Scientist: A glutamate on one of the target's helices faces a pair of serines on our nanobody. The target is an AsnC/Lrp ligand binding domain-containing transcription regulator from unclassified Candidatus Altiarchaeales.

Its sequence is: MAKAYLEIDVIAGKEKEVRDALMEINGVKSANLISGQHDVLAVVKGESYEAISESVLGEIGMVKGIKKTTTNFVFD

The starting nanobody is: QVQLVESGGGSVQAGGSLRLSCAASGNTDSISLMGWFRQGPGKEREGVASIRISSGSTYYTDSVKGRFTISQDNAKNTIYLQMNSLKPEDTAMYFCAGVRKSDGYGLPIGNVSYWGRGTQVTVSS

Co-folded model of the target and the binder:
Amino acid sequence: MAKAYLEIDVIAGKEKEVRDALMEINGVKSANLISGQHDVLAVVKGESYEAISESVLGEIGMVKGIKKTTTNFVFD
Amino acid sequence: QVQLVESGGGSVQAGGSLRLSCAASGNTDSISLMGWFRQGPGKEREGVASIRISSGSTYYTDSVKGRFTISQDNAKNTIYLQMNSLKPEDTAMYFCAGVRKSDGYGLPIGNVSYWGRGTQVTVSS
């Protein structure tokens, strides 16, 4: 199984709505509000890095309220 | 750089159809994903549909699923948005968007590298 961490910036006031929408996406294993530079941290898993990129990140990119995502693929 | 030019906007009665085109020119090999945003009167710009250039995989916002279809013609560096069963709430300026391979893996507004100028779609009841 492949894994990625997504650092997510959201429109002010949409943090909980975005977190809840992310949890409805198959492949998103957790999504949490965080402190610091970014608003939400999501953990995503898929059968391969290609599967994550092809389906999970595509669905995440359509969630209303997201301003930007930064994807960190986990290689170990 | 990349230029994106939209066409196919116009006015149509509710229930009608329109087909938008977005032609990309310039360094188009650098683009991983293309798609459409829209901005209605008094509303924020929202993503509508996207397509991953390498695989043809498509993604849609819930409000357009089953009515809109995004597609590509890679020989012409062009994407299309077929909009069927149009409703007055689909009235908006529609923008073509492109994401560089180096700039991310999705279509959130902050990941977009290139914008078109937009084409107006108006749906009357």
């Amino acid at each position: 199984m492949a894994k990625a961490y997504l650092e997510i910036d959201v429109i002010a006031g949409k943090e909980k709505e975005v977190r809840d929408a992310l949890m409805e996406i198959n492949g998103v294993k957790s999504a949490n509000l965080i402190s610091g530079q970014h608003d939400v941290l999501a953990v995503v898993k898929g059968e391969s890095y290609e599967a994550i990129s092809e389906s999970v990140l595509g669905e995440i990119g359509m969630v209303k309220g997201i301003k930007k995502t930064t994807t960190n693929f986990v290689f170990d | 750089q990349v230029q994106l030019v939209e066409s196919g906007g116009g006015s149509v009665q509710a229930g009608g159809s329109l087909r938008l085109s977005c032609a990309a020119s310039g360094n188009t090999d650098s683009i991983s994903l293309m798609g459409w945003f829209r901005q209605g009167p008094g509303k924020e710009r929202e993503g509508v549909a996207s397509i991953r250039i390498s695989s043809g995989s498509t993604y849609y916002t819930d409000s357009v699923k089953g009515r809109f279809t995004i597609s590509q013609d890679n020989a012409k560096n062009t994407i299309y948005l077929q909009m069927n069963s149009l409703k007055p709430e689909d009235t908006a300026m529609y923008f073509c968007a492109g994401v560089r391979k180096s700039d991310g893996y999705g279509l959130p507004i902050g990941n977009v590298s290139y914008w078109g100028r937009g084409t107006q779609v108006t749906v009357s009841s």

How do they meet, numbering each chain sequentially rather than by an antibody scheme?

Colleague: The structures and outcomes here all come from computation, with no assay behind them. That glutamate, target E54, hydrogen bonds to binder S55 and S57 in CDR2. CDR3 reaches across to the target strand running from K67 to F73, and framework E46 forms a salt bridge with target K64.

Scientist: Is P108A, in CDR3, tolerated without loss of affinity?

Colleague: Yes, and predicted affinity even improves greatly, so this candidate becomes the reference, the design to beat. Proline rests against target G61 and I66, whereas alanine only grazes that area. Binder N111 gains a hydrogen bond to target T69, so removing the rigid ring may let the loop settle better.

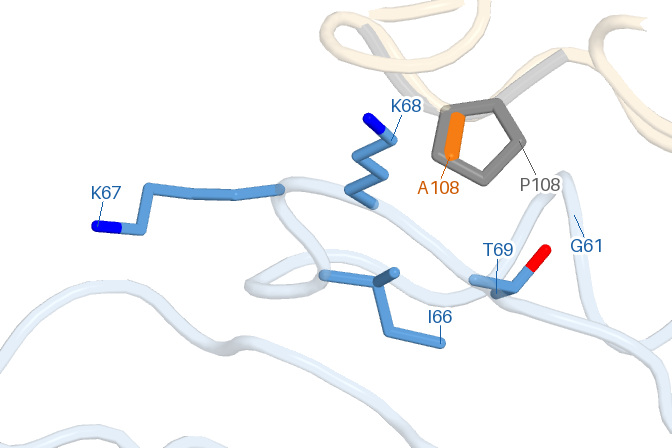
P108A beside target G61, I66 and K67 to T69, with the old side chain gray, the new one orange and target residues blue. The close-ups each come from a single predicted structure, whose polar contacts are dashed; the discussion ignores those that don't recur across predictions.

Scientist: Is Y105F, also in CDR3, an improvement over the reference?

Colleague: No, it's a predicted step backward. Phenylalanine keeps tyrosine's contacts with target L57, T71 and F73 and adds S53, while binder Y59 loses touch with target M62. The local contacts don't explain why the hydroxyl helps.

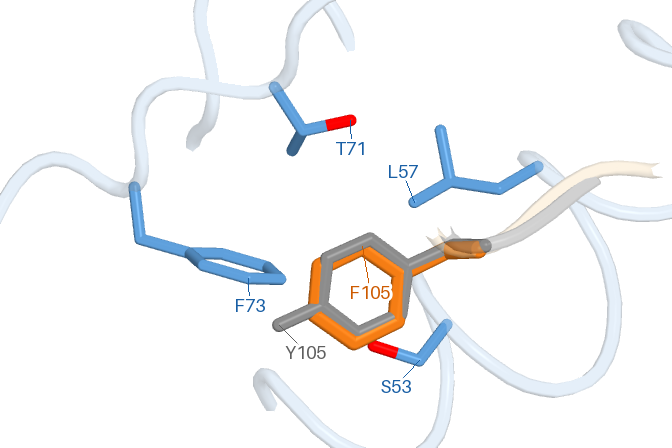
Y105F with target S53, L57, T71 and F73.

Scientist: Would G110W hurt how this binder sticks?

Colleague: Yes, it's predicted to hurt badly. This CDR3 glycine hydrogen bonds to target K67, backbone to backbone. The tryptophan candidate can't be placed reliably, so crowding by its large ring is only a guess.

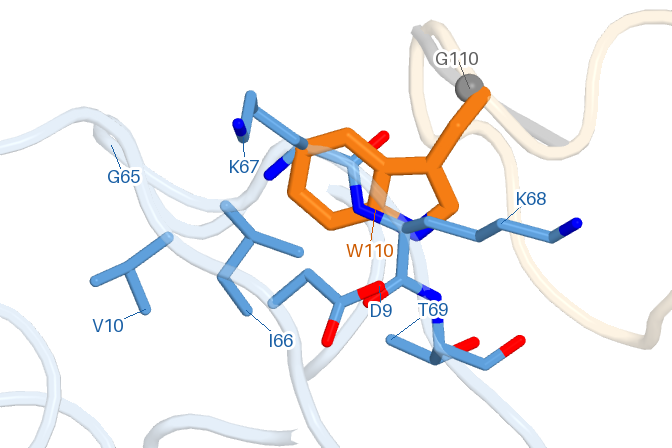
G110W laid onto the reference pose, near target I66, K67, K68 and T69.

Scientist: Do Y59K and N111P together enhance binding?

Colleague: No, they sharply reduce predicted binding, and no dependable pose emerges. In the reference, CDR2's Y59 lies along the target helix from E54 to M62, and CDR3's N111 hydrogen bonds to target T69. Lysine gives up the aromatic face, and proline removes hydrogen bonding groups. Either could be responsible.

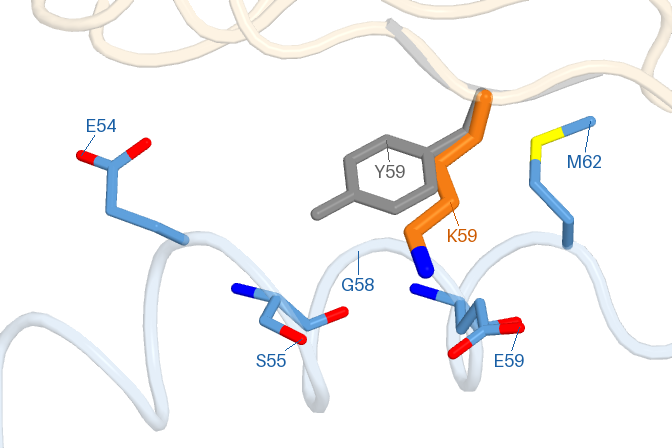
Y59K laid onto the reference pose, with target E54, S55, G58, E59 and M62.

Scientist: Can CDR2 take S55Y and S57N without losing affinity?

Colleague: No, much of the predicted affinity is lost. Both serines' hydrogen bonds to target E54 disappear, leaving tyrosine leaning on it and asparagine hardly reaching it. Binder R52 also loses its bond to the target S53 backbone. Lost polar pairing is a plausible cause, though neither mutation can be singled out.

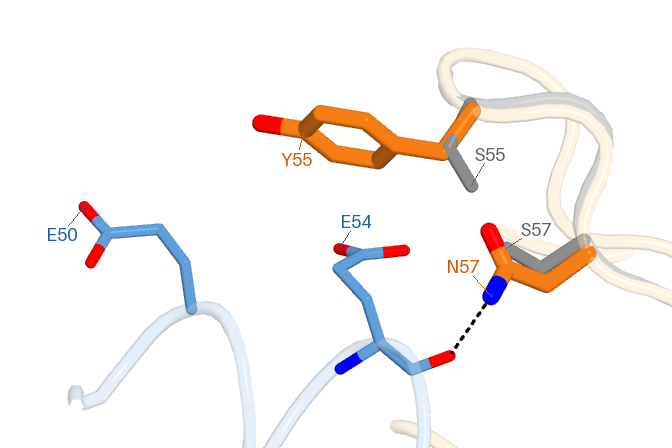
S55Y and S57N with target E50 and E54.

Scientist: Does Y105L improve on the reference?

Colleague: No, it's modelled as a big step backward. Leucine still meets target T71 and F73 but no longer reaches L57, which binder L33 now touches. A broad ring seems to span this patch better.

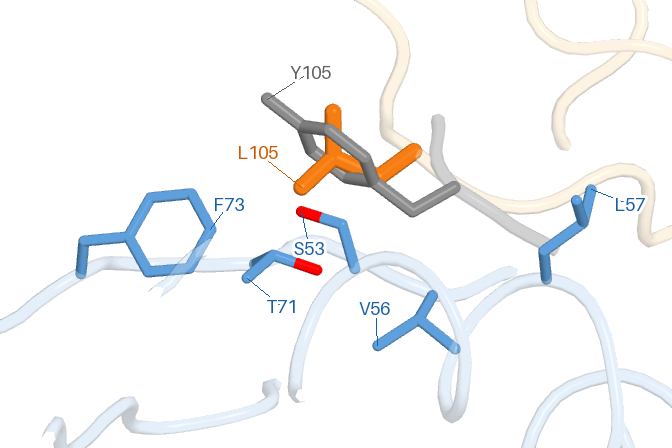
Y105L with target S53, V56, L57, T71 and F73.

Scientist: Would L107F, in CDR3, weaken the binder's hold?

Colleague: Yes, it's expected to weaken it greatly. Leucine sits against target M62, while phenylalanine leaves it and merely brushes target L57. Binder A108 gains contact with target I66, apparently too little to replace that hydrophobic fit.

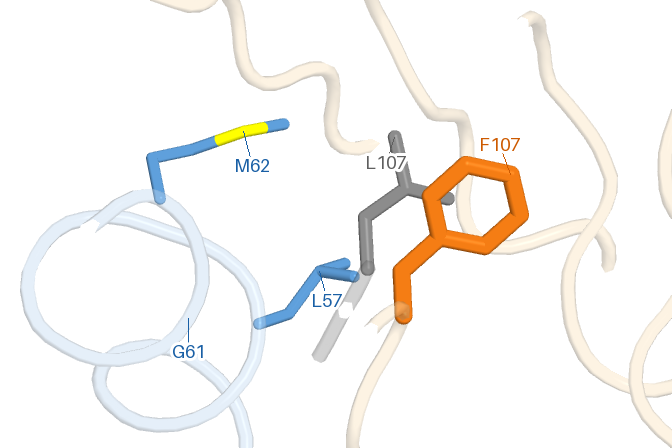
L107F with target L57, G61 and M62.

Scientist: Does N111Y enhance binding?

Colleague: No, computed binding drops steeply. Asparagine lies against target K68 and hydrogen bonds to the backbone and side chain of T69. A compact polar group may suit that spot, but the tyrosine candidate has no trustworthy pose to check.

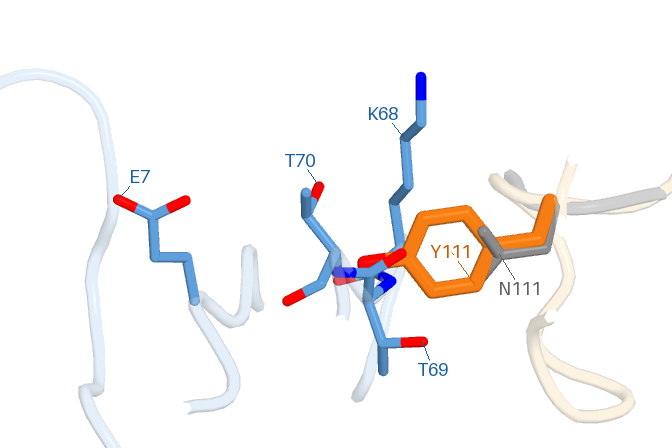
N111Y laid onto the reference pose, with target E7, K68, T69 and T70.

Scientist: Is binder S55D tolerated?

Colleague: No, the predicted loss of affinity is large. Serine hydrogen bonds to target E54, whereas aspartate presses a negative charge against it. Repulsion probably outweighs a new contact between binder Y105 and target S53.

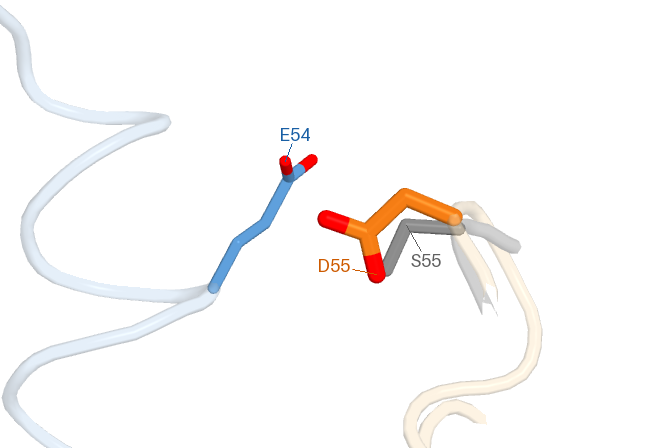
S55D with target E54.

Scientist: Is R52Y, in CDR2, an improvement?

Colleague: Yes, a predicted improvement, and it joins P108A in the reference. Arginine's salt bridge to target E54 goes, as does binder Y59's contact with target M62. But tyrosine keeps the hydrogen bond to the target S53 backbone, adds one to the G58 backbone, and lies against E54 and G58. Fitting the helix seems to count for more than the charge pair.

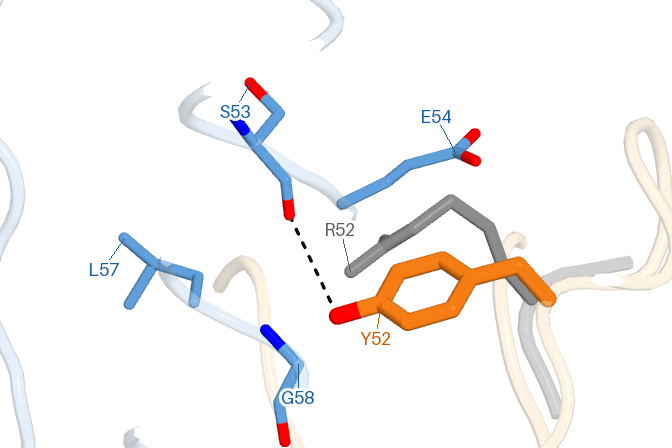
R52Y with target S53, E54, L57 and G58.

Scientist: Would Y105F with N111D hurt?

Colleague: Yes, they're predicted to hurt a lot. Aspartate keeps the hydrogen bonds to target T69 and adds a salt bridge to K68, while phenylalanine loses target T71. Y105F alone is unfavorable in an earlier reference, but these contacts don't explain so large a drop or divide the blame.

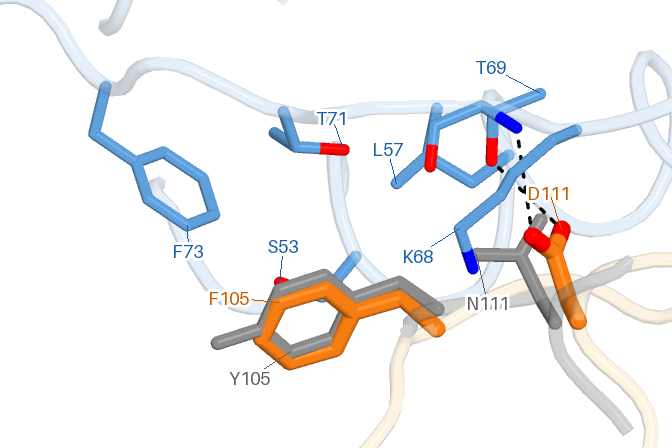
Y105F and N111D with target S53, L57, K68, T69, T71 and F73.

Scientist: Does pairing S57N with Y59F enhance binding?

Colleague: Yes, it enhances predicted binding, and both enter the reference. Binder S57 by now scarcely reaches target E54, and the longer asparagine hydrogen bonds to its backbone. Phenylalanine covers target E54, S55, G58 and E59 just as tyrosine does. The new bond may explain the gain, but the credit belongs to the pair.

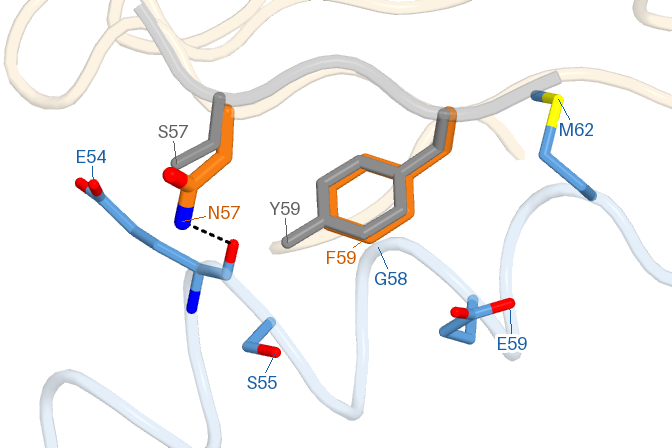
S57N and Y59F with target E54, S55, G58, E59 and M62.

Scientist: Does this reference tolerate S55D?

Colleague: No, predicted affinity falls. A hydrogen bond to target E54 again gives way to neighboring negative charges, and binder F59 loses contact with that glutamate. Binder S54 now bonds to it, perhaps softening the penalty.

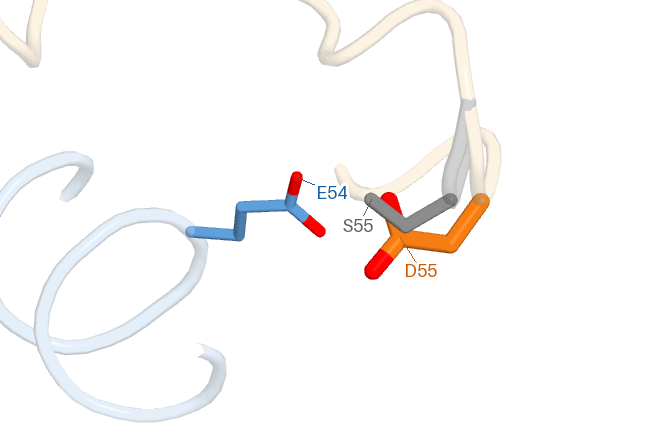
S55D beside target E54.

Scientist: Is N111Y an improvement in this setting?

Colleague: No, it's a large step backward in the prediction. Tyrosine does keep the hydrogen bonds to target T69, but binder Y52 loses its hold on target G58, and binder I109 comes off target K67. Accommodating the ring may shift the wider interface.

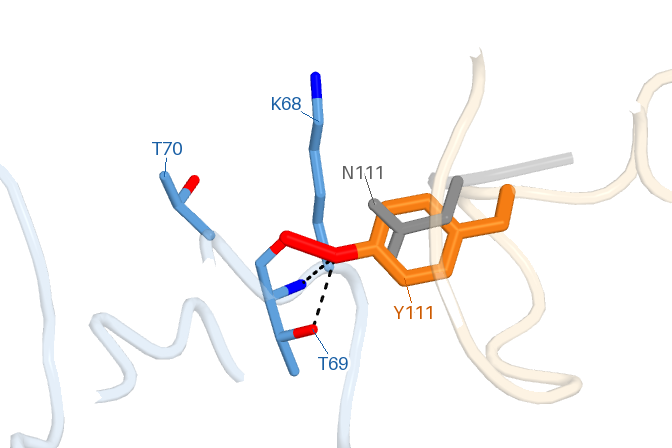
N111Y with target K68, T69 and T70.

Scientist: Would N111I hurt binding?

Colleague: Yes, it's predicted to hurt severely. Isoleucine touches target T69, but its side chain can't hydrogen bond, and asparagine's bonds there vanish. That probably contributes, along with the lost bond from binder Y52 to target G58.

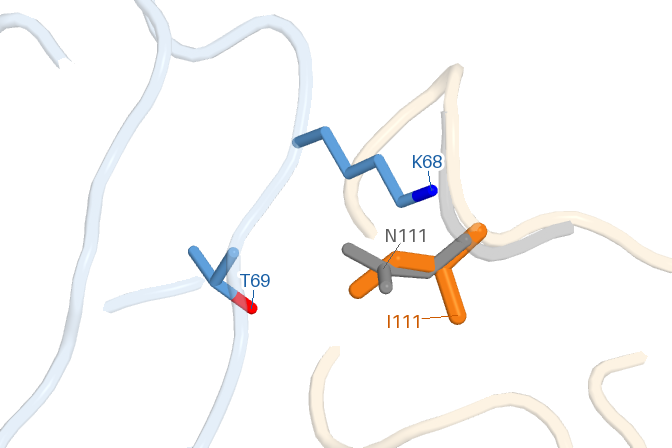
N111I with target K68 and T69.

Scientist: Does Y52F enhance binding?

Colleague: No, modelled binding is about the same, so the reference keeps tyrosine. Phenylalanine loses the hydrogen bonds to the target S53 and G58 backbones but stays against E54 and G58. That suggests the ring matters more than the hydroxyl.

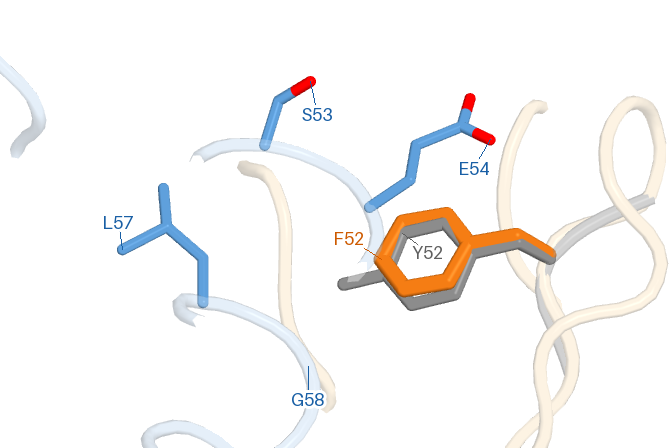
Y52F with target S53, E54, L57 and G58.

Scientist: Is G110L tolerated?

Colleague: Yes, with predicted affinity essentially unchanged, though it isn't carried forward. Leucine preserves the backbone bond to target K67 and adds contact with K67 and K68. So glycine isn't required in this reference, but the extra contact brings no evident benefit.

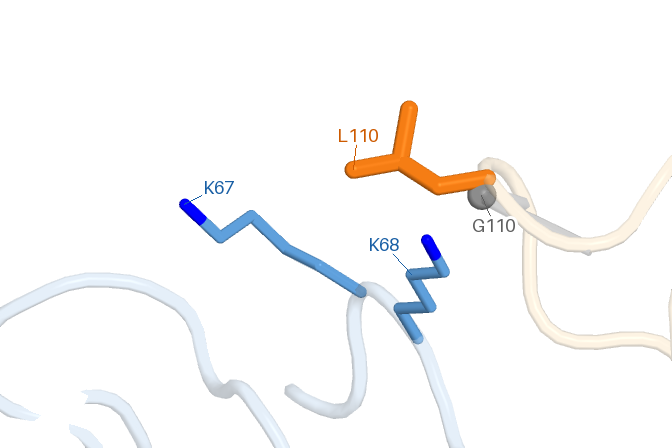
G110L with target K67 and K68.

Scientist: Is S55D with I109A better than the reference?

Colleague: No, it's a computed step backward. Aspartate again puts like charge beside target E54, and in CDR3, alanine gives up most of isoleucine's contact with target K67. S55D alone is similarly unfavorable, so the cost of I109A, if any, is unclear.

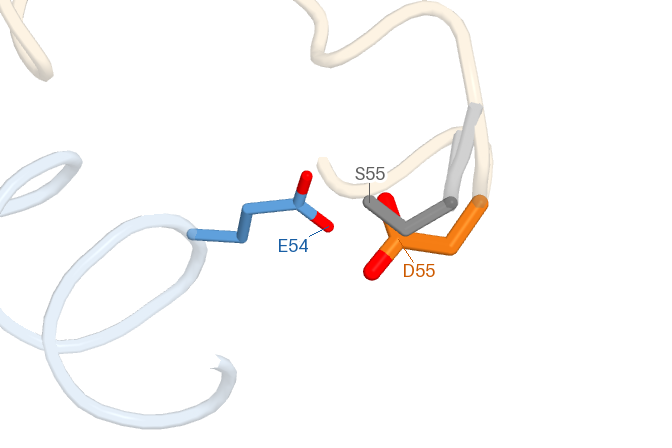
S55D next to target E54.

Scientist: Would F59L with L107I hurt how the binder sticks?

Colleague: Yes, the expected damage is large. Of the helix surface that binder F59 covers, leucine keeps only target G58, and isoleucine at 107 only skims target M62. Both seem to fit less closely, but their effects can't be separated.

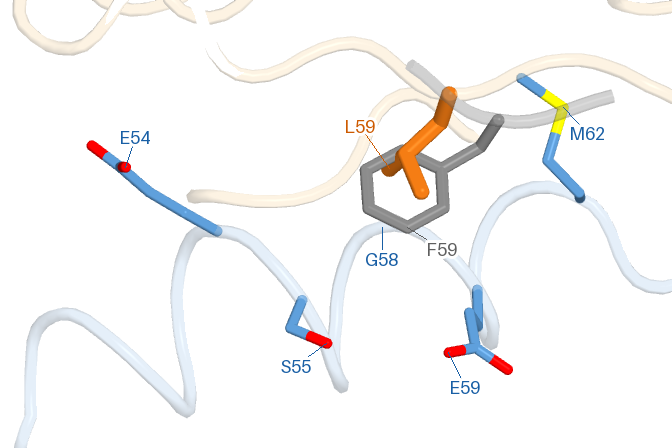
F59L with target E54, S55, G58, E59 and M62.

Scientist: Which candidate is best overall?

Colleague: The one carrying P108A, R52Y, S57N and Y59F. It's predicted to bind far better than the start, and its interface is modelled with confidence.

Its sequence is: QVQLVESGGGSVQAGGSLRLSCAASGNTDSISLMGWFRQGPGKEREGVASIYISSGNTFYTDSVKGRFTISQDNAKNTIYLQMNSLKPEDTAMYFCAGVRKSDGYGLAIGNVSYWGRGTQVTVSS

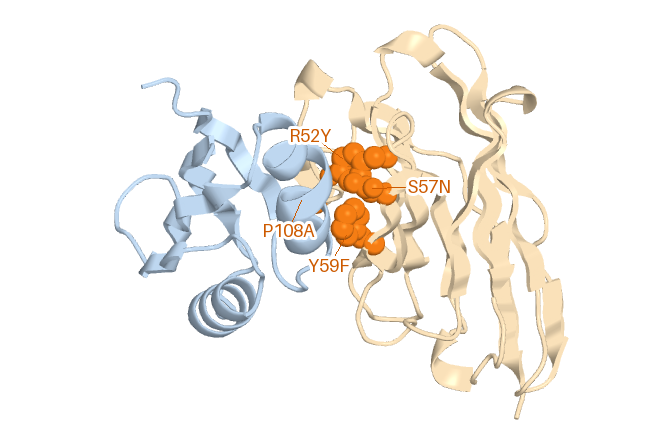
The final complex, with the target pale blue, the binder pale orange and side chains that differ from the start as orange spheres.

Scientist: So what does this target want from a binder?

Colleague: Along the target helix, the predictions favor aromatic rings at binder positions 52 and 59, where hydroxyls appear dispensable. Around target E54 they favor neutral hydrogen bond donors: serine at 55, and asparagine at 57 in combination with F59.

In CDR3, they favor tyrosine at 105 across target L57, T71 and F73, leucine at 107 against target M62, and alanine over proline at 108. At the target strand, binder I109 rests on K67, glycine or leucine at 110 maintains the backbone pairing, and asparagine at 111, bonded to T69, does better than every candidate that replaces it.

They argue against a negative charge at binder position 55, phenylalanine or leucine at 105, phenylalanine at 107, tryptophan at 110, and tyrosine or isoleucine at 111.